The starting design is a nanobody of 119 residues, set against a largely strand-built face of the surface-adhesin protein E-like domain-containing protein from Sphingopyxis sp. QXT-31. Every structure and every effect on binding described here is a computational prediction, not a measurement.

Target sequence: MRAMMGMLAIAGAFGMAVPAMAQDWTFVTESDAGSVHYYDSASLKRSGGKVTFWSREDARNADVEDDYPLVSDALEEIDCAADKLRLIEIVDRDDQYQEVERFDFRSEVVWNAIAPNTVAASKRSAVCK

Starting nanobody, numbered sequentially rather than by an antibody scheme: EVQLVESGGGLVQPGGSLRLSCAASGFTISGYPMSWVRQAPGKGLEWVSYIIERFGSINYADSVKGRFTISRDNSKNTLYLQMNSLRAEDTASYYCARLKSSPYTYDVWGQGTLVTVSS

Predicted starting complex, target first:
């Protein structure tokens, strides 16, 4: 009977190596003002009919006011069955993707209905499959 | 240079309605999370509602859900609070405020508008 202890320790360490982490910004839609919206398909986490993901708005070429955020990332959750969305966190970034401002909504769990013909509706269609 | 100016407060009977306005200058409200906050006489500040236009996110305190509606008109750079089915407990000074880092942290405040609900 071979000793498994040495092989298990080696296999366990290699077999439990950190999963490959990548951002994969997938196009969702462009707003009328010219903001381009994406979601990070590598960030998708599904549980109990809900999906959590990072989204991005790139407004650098949009018709918006000067104080409008250049890039915004948001951690969002969609309840696909209830057709509702909540916002968990926002990170506003400069044109070099550095954090300028952060908003944290984890102290409040608020679900909003997803209106038709909105960017939120396009995100729902992309992530609720 | 950044200002918020509330208006529309007044005396109203229980069950009545009022619409508060908050005119913003020096910044664009659609780019910022915005809130309504109130202070009843002799009491602390109570958050009422927020809106995050960029994400279509709206929230209300349980005490006002179903009776109050937050909205904005971006062409007028103005935030609104429609208050229906008013109760004596809604008597307060109402402030609009710009959120900074959380739903309860604010960096710009208006001067407030008084709402009195009384028979």
């Amino acid at each position: 009977m071979r000793a498994m202890m040495g092989m298990l320790a080696i296999a366990g360490a290699f077999g439990m190596a950190v999963p490959a982490m990548a951002q994969d910004w997938t196009f969702v839609t462009e707003s009328d003002a010219g903001s381009v919206h994406y979601y990070d398909s590598a960030s998708l986490k599904r549980s109990g009919g809900k999906v959590t993901f990072w989204s991005r708005e790139d407004a650098r070429n949009a018709d918006v006011e000067d104080d409008y955020p250049l890039v915004s990332d948001a951690l969002e959750e969609i309840d696909c069955a209830a057709d509702k969305l909540r916002l968990i966190e926002i990170v506003d970034r400069d044109d070099q993707y550095q954090e300028v401002e952060r908003f944290d909504f984890r102290s409040e769990v608020v679900w909003n209905a997803i209106a038709p013909n909105t960017v939120a509706a396009s995100k729902r269609s992309a992530v609720c499959k | 240079e950044v200002q918020l100016v509330e208006s529309g407060g007044g005396l109203v009977q229980p069950g009545g309605s009022l619409r508060l306005s908050c005119a913003a200058s020096g910044f664009t409200i659609s780019g910022y999370p915005m809130s309504w906050v109130r202070q009843a006489p002799g009491k602390g500040l109570e958050w009422v509602s927020y809106i995050i236009e960029r994400f279509g996110s709206i929230n209300y305190a349980d005490s006002v859900k179903g009776r109050f509606t937050i909205s904005r008109d971006n062409s007028k750079n103005t935030l609104y609070l429609q208050m229906n089915s008013l109760r004596a407990e809604d008597t307060a000074s109402y402030y609009c405020a710009r959120l900074k880092s959380s739903p309860y942290t604010y960096d710009v405040w208006g001067q407030g508008t008084l709402v009195t609900v009384s028979s």

The binder's CDR1 meets the target's loop at Glu65 and Asp67 through Thr28. CDR2 lays Ile52 and Phe55 on a hydrophobic patch around target Leu87, while CDR3 forms a backbone hydrogen bond with target Asp104. Each variant is made from, and compared with, the best design so far, called the working design.

The substitution F55G removes a CDR2 ring that rests on target Ala74, Leu87 and Ile90. After F55G, the binder is predicted to show a large loss in affinity, and the starting design stays. No reliable pose emerges, probably because glycine leaves this hydrophobic patch uncovered and loosens the loop.

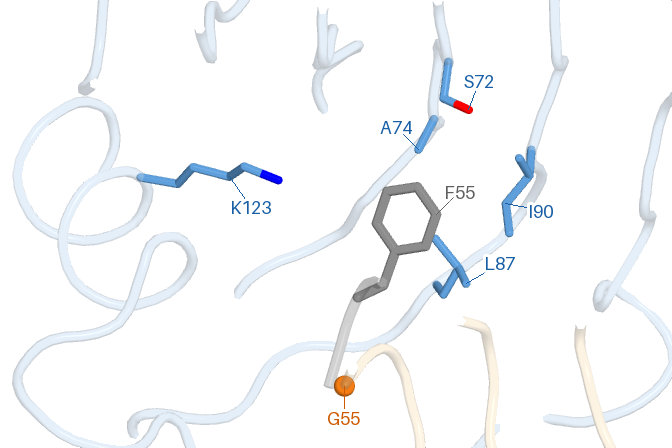
F55G laid onto the earlier pose, with the old side chain gray, the new residue orange and target residues, including Ala74, Leu87 and Ile90, blue. Each close-up shows one of several predicted models, with close polar atoms joined by dashes; the discussion ignores those that don't recur across predictions.

P33L replaces a CDR1 proline lying against target Phe103. The takeaway is that predicted binding holds steady, and proline is kept. Leucine gives up that contact and only grazes target Phe105, which suggests that the proline's packing is not essential.

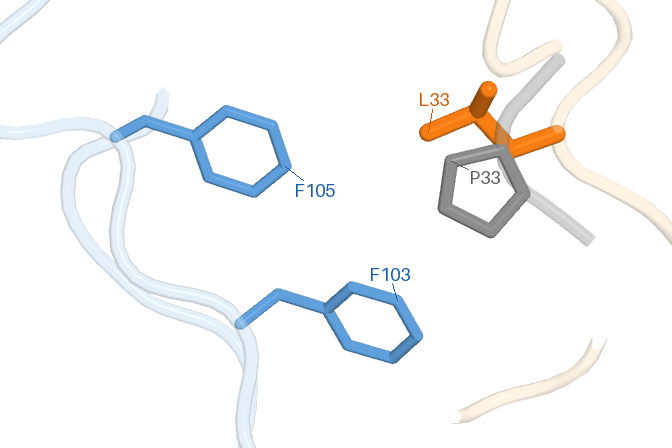
P33L beside target Phe103 and Phe105.

The next variant pairs P33L with R54L. Besides the proline's contact with target Phe103, this involves a CDR2 arginine that leans on target Tyr68, hydrogen-bonds to Ser72 and forms a salt bridge with Asp92. The computed verdict is much worsened binding, and the pair is dropped. No dependable pose is found. Since P33L alone is tolerated, the likely cause is losing Arg54, whose polar bonds leucine cannot make.

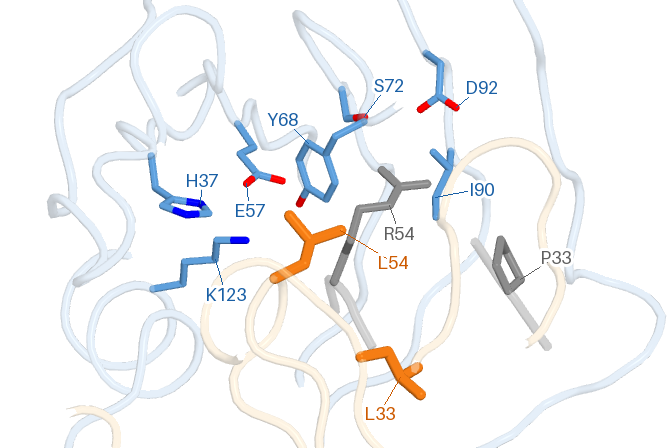
R54L and P33L, with target residues including Tyr68, Ser72 and Asp92.

Y32R exchanges a CDR1 tyrosine that only brushes target Asp67. Predicted binding after Y32R is greatly improved, and this becomes the working design. Arg32 forms a salt bridge with target Glu101. A long, positive side chain apparently turns an underused position into a partner for this acidic strand residue.

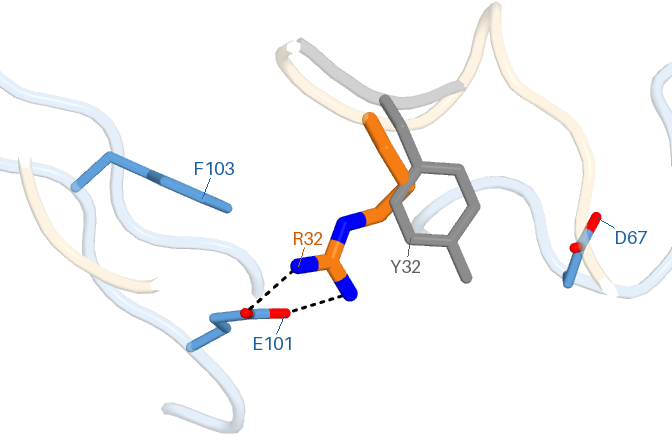
Y32R with target Asp67, Glu101 and Phe103.

S101G trims the CDR3 serine whose backbone hydrogen-bonds to that of target Asp104. This variant is predicted to bind more tightly than the working design and is carried forward. The backbone bond persists, binder Lys100 gains a salt bridge with target Glu101, and binder Asp107 no longer sits close to that like charge. Glycine's flexibility may let the loop settle with its charges better placed.

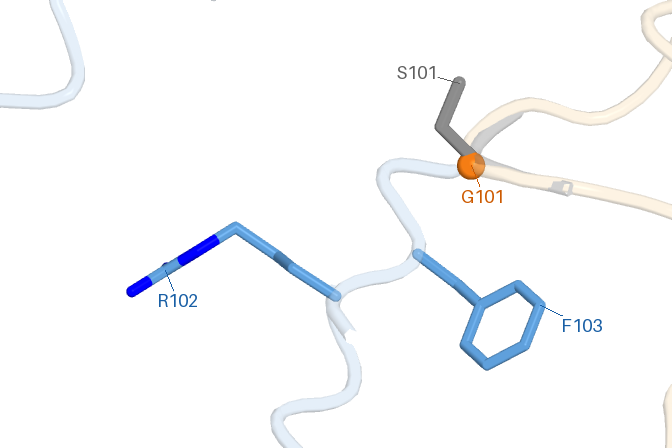
S101G near target Arg102 and Phe103.

P103R replaces a CDR3 proline nestled against target Phe105 and Glu108. After this substitution, the binder is expected to lose much of its affinity, so proline stays. The complex cannot be placed with confidence. Acidic neighbors might seem to invite arginine, but the proline's compact shape and restraint on the backbone probably matter more.

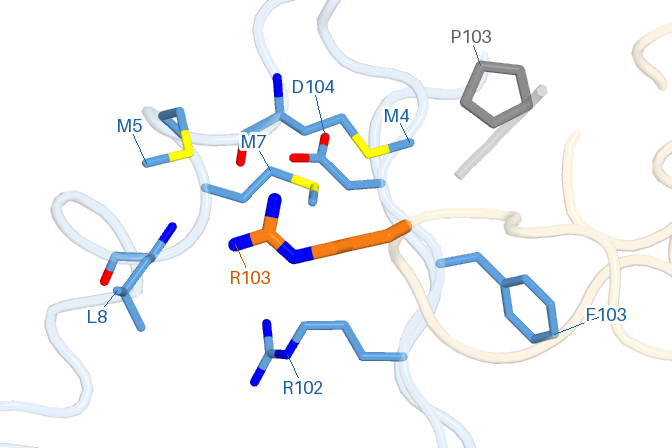
P103R laid onto the earlier pose, with target residues including Arg102, Phe103 and Asp104.

I58V and S102Y come together. In CDR2, Ile58 bonds through its backbone to target Asn112, and in CDR3, Ser102 lightly touches target Asp104. Here predicted binding deteriorates sharply, and neither is kept. Tyr102 lies against Asp104, but the pose shifts and Val58 loses the hydrogen bond. Binder Gly101 also loses its backbone bond, and Pro103 its packing. The bulky ring may pry CDR3 away, though neither substitution is isolated.

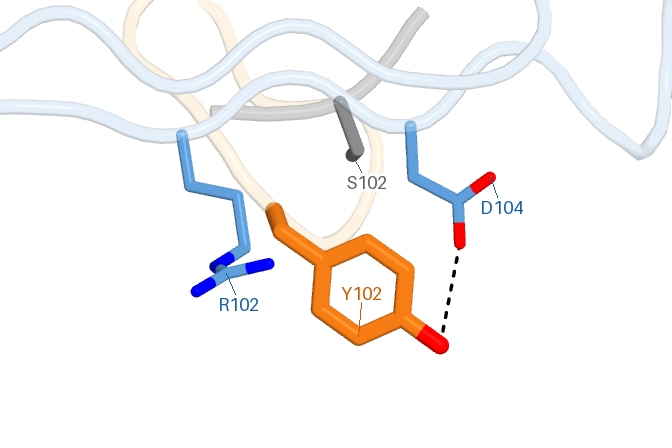
S102Y near target Arg102 and Asp104, with the old binder laid onto the new pose.

S57R enlarges a CDR2 serine that now sits against target Leu87. The modelled verdict is far weaker binding, and serine remains. Arginine still contacts Leu87, but binder Tyr50 leaves target Phe105 and binder Tyr104 loses its hydrogen bond to target Glu108. Accommodating the larger residue seems to disturb the surrounding fit.

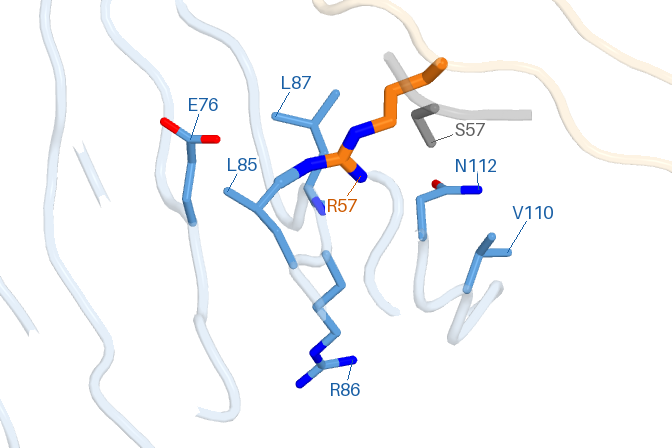
S57R among target residues including Arg86, Leu87 and Asn112.

L99Q puts an amide in place of a CDR3 leucine at the fringe of target Phe103 and Phe105. This variant is predicted to bind less tightly and is set aside. Gln99 makes fuller contact with Phe105, yet binder Gly101 loses its backbone bond and Pro103 parts from target Glu108. A polar group plausibly suits these aromatic rings less well than a hydrocarbon does.

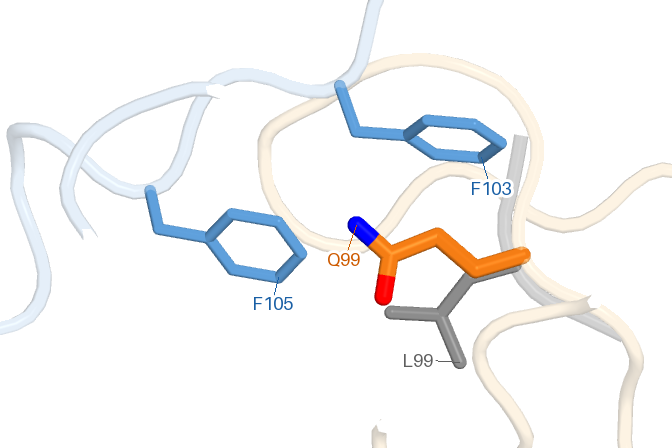
L99Q beside target Phe103 and Phe105.

G31V adds a side chain where CDR1 skims target Tyr68 and Pro69. Computed binding after G31V is essentially unchanged, and glycine is retained. Val31 rests on Tyr68 and binder Arg54 reaches Pro69, but the salt bridge from binder Lys100 to target Glu101 disappears. The gains and the loss may cancel.

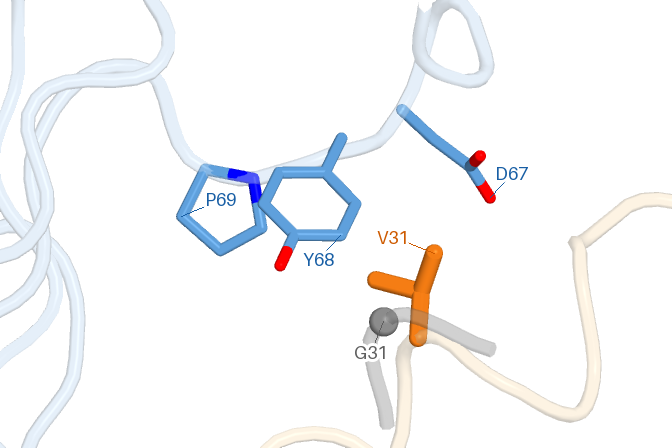
G31V with target Asp67, Tyr68 and Pro69.

G101D places an acid at the CDR3 glycine that pairs with the backbone of target Asp104. After G101D, the binder shows a predicted loss in affinity, so glycine stays. The backbone bond survives, but binder Lys100 loses its salt bridge, and Tyr50 and Tyr104 lose their packing against target Phe105 and Glu108, respectively. Like serine, aspartate may restrict the loop, and it adds negative charge near an acidic surface.

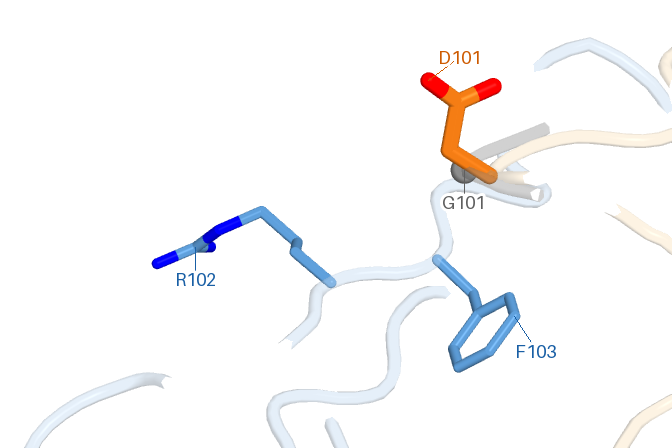
G101D near target Arg102 and Phe103.

I52L and K100R alter an isoleucine lying on target Leu87 and Phe105 and the lysine paired with target Glu101. The upshot is that predicted binding deteriorates greatly, and both are discarded. Leu52 contacts target Ile90 instead, while Arg100 makes only glancing contact with target Glu101 and Phe103. Either could be responsible, but preserving hydrophobicity and charge evidently does not preserve the fit.

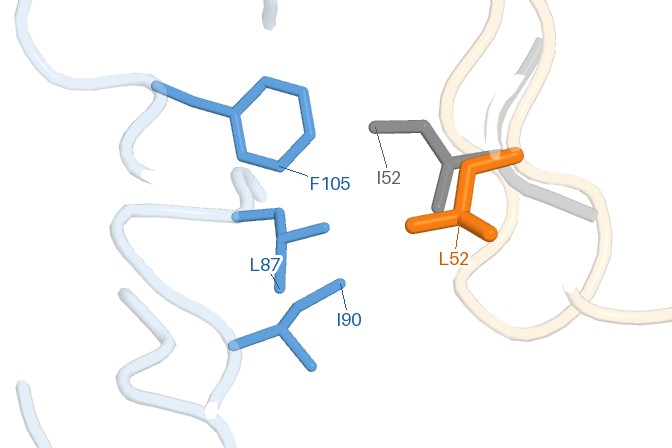
I52L with target Leu87, Ile90 and Phe105.

G101K and S102N change adjacent CDR3 residues, the first backbone-bonded to target Asp104 and the second just within reach of it. The computed verdict is severely weakened binding, and the working design stands. With no trustworthy pose, contacts cannot explain this, although it fits the preference for glycine over serine or aspartate at binder position 101.

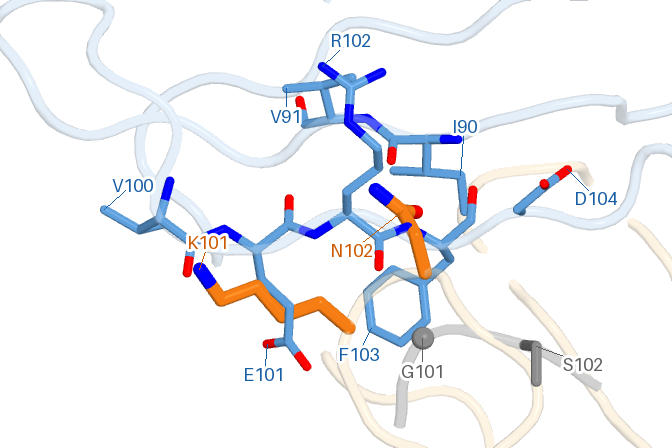
G101K and S102N laid onto the earlier pose, with target residues including Glu101, Arg102, Phe103 and Asp104.

F27L and L99F alter a CDR1 phenylalanine grazing target Asp67 and the CDR3 leucine bordering target Phe103 and Phe105. Predicted binding after the pair is reduced, and neither is adopted. Leu27 remains marginal, while Phe99 presses against both target rings and binder Lys100 loses its salt bridge. The added aromatic contact may come at the expense of loop geometry, though an effect of F27L cannot be excluded.

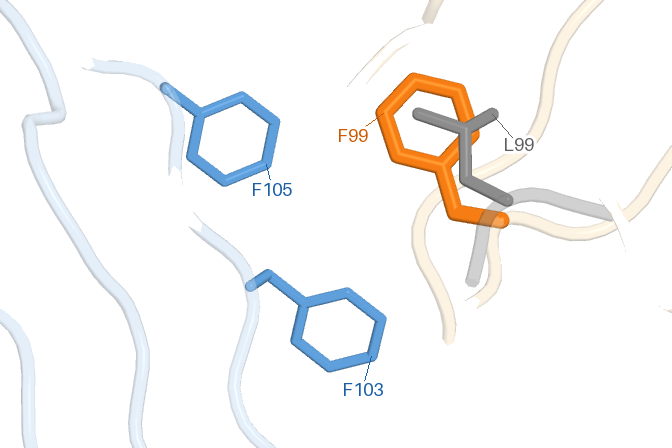
L99F beside target Phe103 and Phe105.

I52Y and S57W bring large aromatics into CDR2, where Ile52 contacts target Leu87 and Phe105 and Ser57 also meets Leu87. This variant is expected to bind far less tightly and is dropped. Tyr52 moves to target Ile90, Trp57 covers target Arg86 and Leu87, and Arg54 gains a salt bridge with target Glu57. However, binder Tyr50 loses its packing and Lys100 its salt bridge. Together the rings probably overfill the space around Leu87.

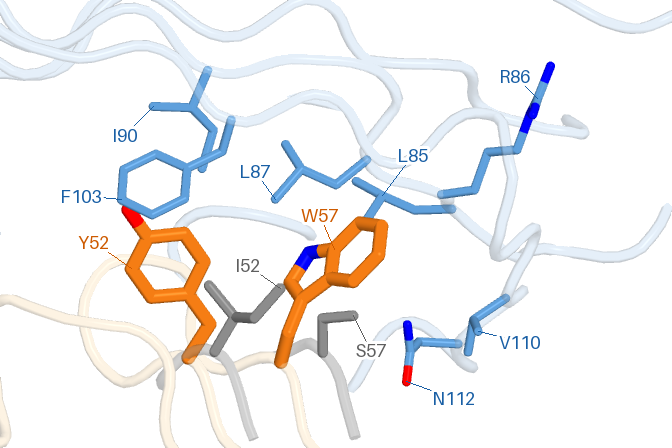
I52Y and S57W among target residues including Arg86, Leu87, Ile90 and Phe105.

G31Q and P33W enlarge the CDR1 glycine near target Tyr68 and Pro69 and the proline on target Phe103. After both, the binder shows a large predicted loss in affinity, and neither is kept. The pose shifts, with Gln31 on target Ala33 and Trp33 on target Ile90. Binder Arg32 pairs with target Asp67 and CDR3 gains contact with Phe103, but binder Thr28 loses its hold on target Glu65 and Asp67. The combined bulk likely forces a poorer seating.

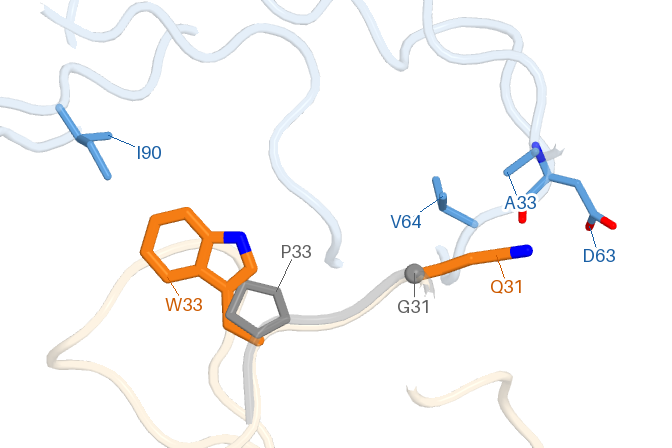
G31Q and P33W with target Ala33, Asp63, Val64 and Ile90, the old binder laid onto the new pose.

G56E and L99I change a CDR2 glycine brushing target Asn112 and the leucine at the edge of target Phe103 and Phe105. The takeaway is that predicted binding improves, and both enter the working design. Glu56 lightly touches target Asn112, Thr118, Val119 and Ala120, Ile99 remains peripheral, and binder Pro33 gains contact with Phe105. Glutamate may suit the start of the target helix there, and isoleucine may steady CDR3, but these light contacts neither explain the gain nor apportion it.

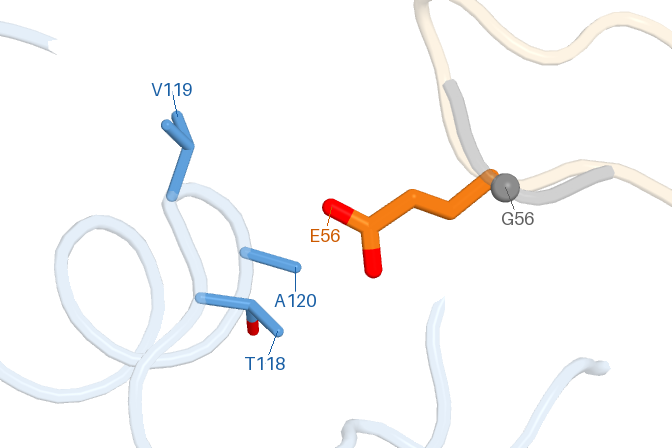
G56E near target Thr118, Val119 and Ala120.

S102K introduces a positive charge at the CDR3 serine that skims target Asp104. The modelled verdict is steady binding, and serine is kept. Lysine stays just as loosely engaged and forms no salt bridge, suggesting that a nearby opposite charge offers little without suitable geometry.

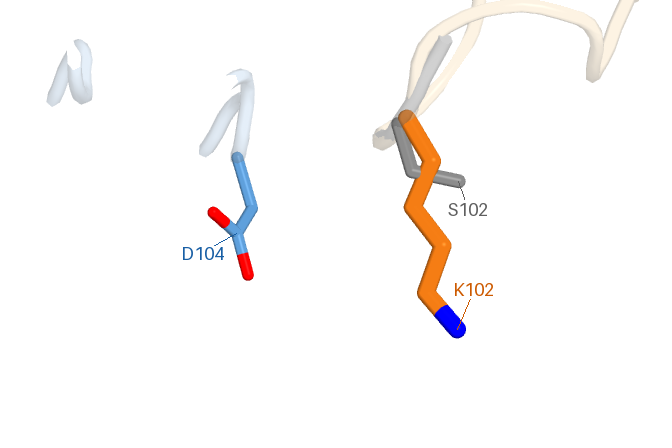
S102K beside target Asp104.

The best design overall carries Y32R, G56E, L99I and S101G. Its interface is confidently modelled, and it is predicted to bind far better than the starting nanobody.

Final sequence: EVQLVESGGGLVQPGGSLRLSCAASGFTISGRPMSWVRQAPGKGLEWVSYIIERFESINYADSVKGRFTISRDNSKNTLYLQMNSLRAEDTASYYCARIKGSPYTYDVWGQGTLVTVSS

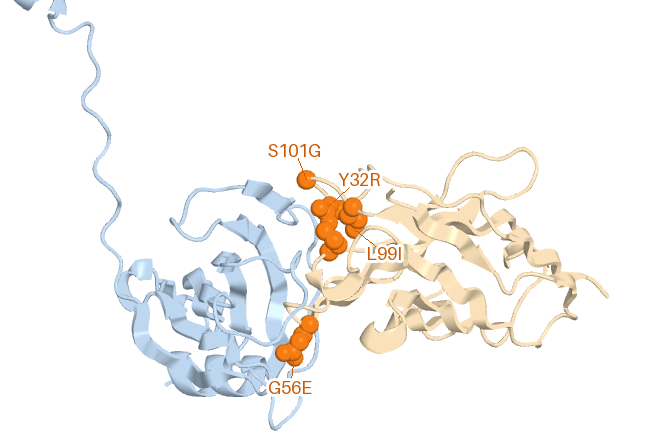
The final complex, with the target pale blue, the binder pale orange and side chains that differ from the start as orange spheres.

The predictions favor a binder that covers this target's hydrophobic strand face and pairs with the acids around it. In CDR2, that means aromatic Phe55 over target Ala74, Leu87 and Ile90, branched Ile52 against target Leu87 and Phe105, a small residue at position 57, and Arg54 bonded to target Ser72 and Asp92. Binder Arg32 and Lys100 supply positive partners for target Glu101, while binder Thr28 holds target Asp67. In CDR3, they favor glycine at 101 for backbone pairing with target Asp104, proline at 103 against target Phe105, and Tyr104 bonded to target Glu108. Binder Glu56 and Ile99 are favored as a pair.

Binder positions 31, 33 and 102 tolerate valine, leucine and lysine, respectively, without predicted gain. The predictions disfavor stripping the binder of Phe55 or Arg54, putting glutamine at 99 or charged residues at 57, 101 or 103, and combinations that bring large aromatics to 33, 52, 57, 99 or 102. On this surface, a new local contact often comes at the cost of established ones elsewhere.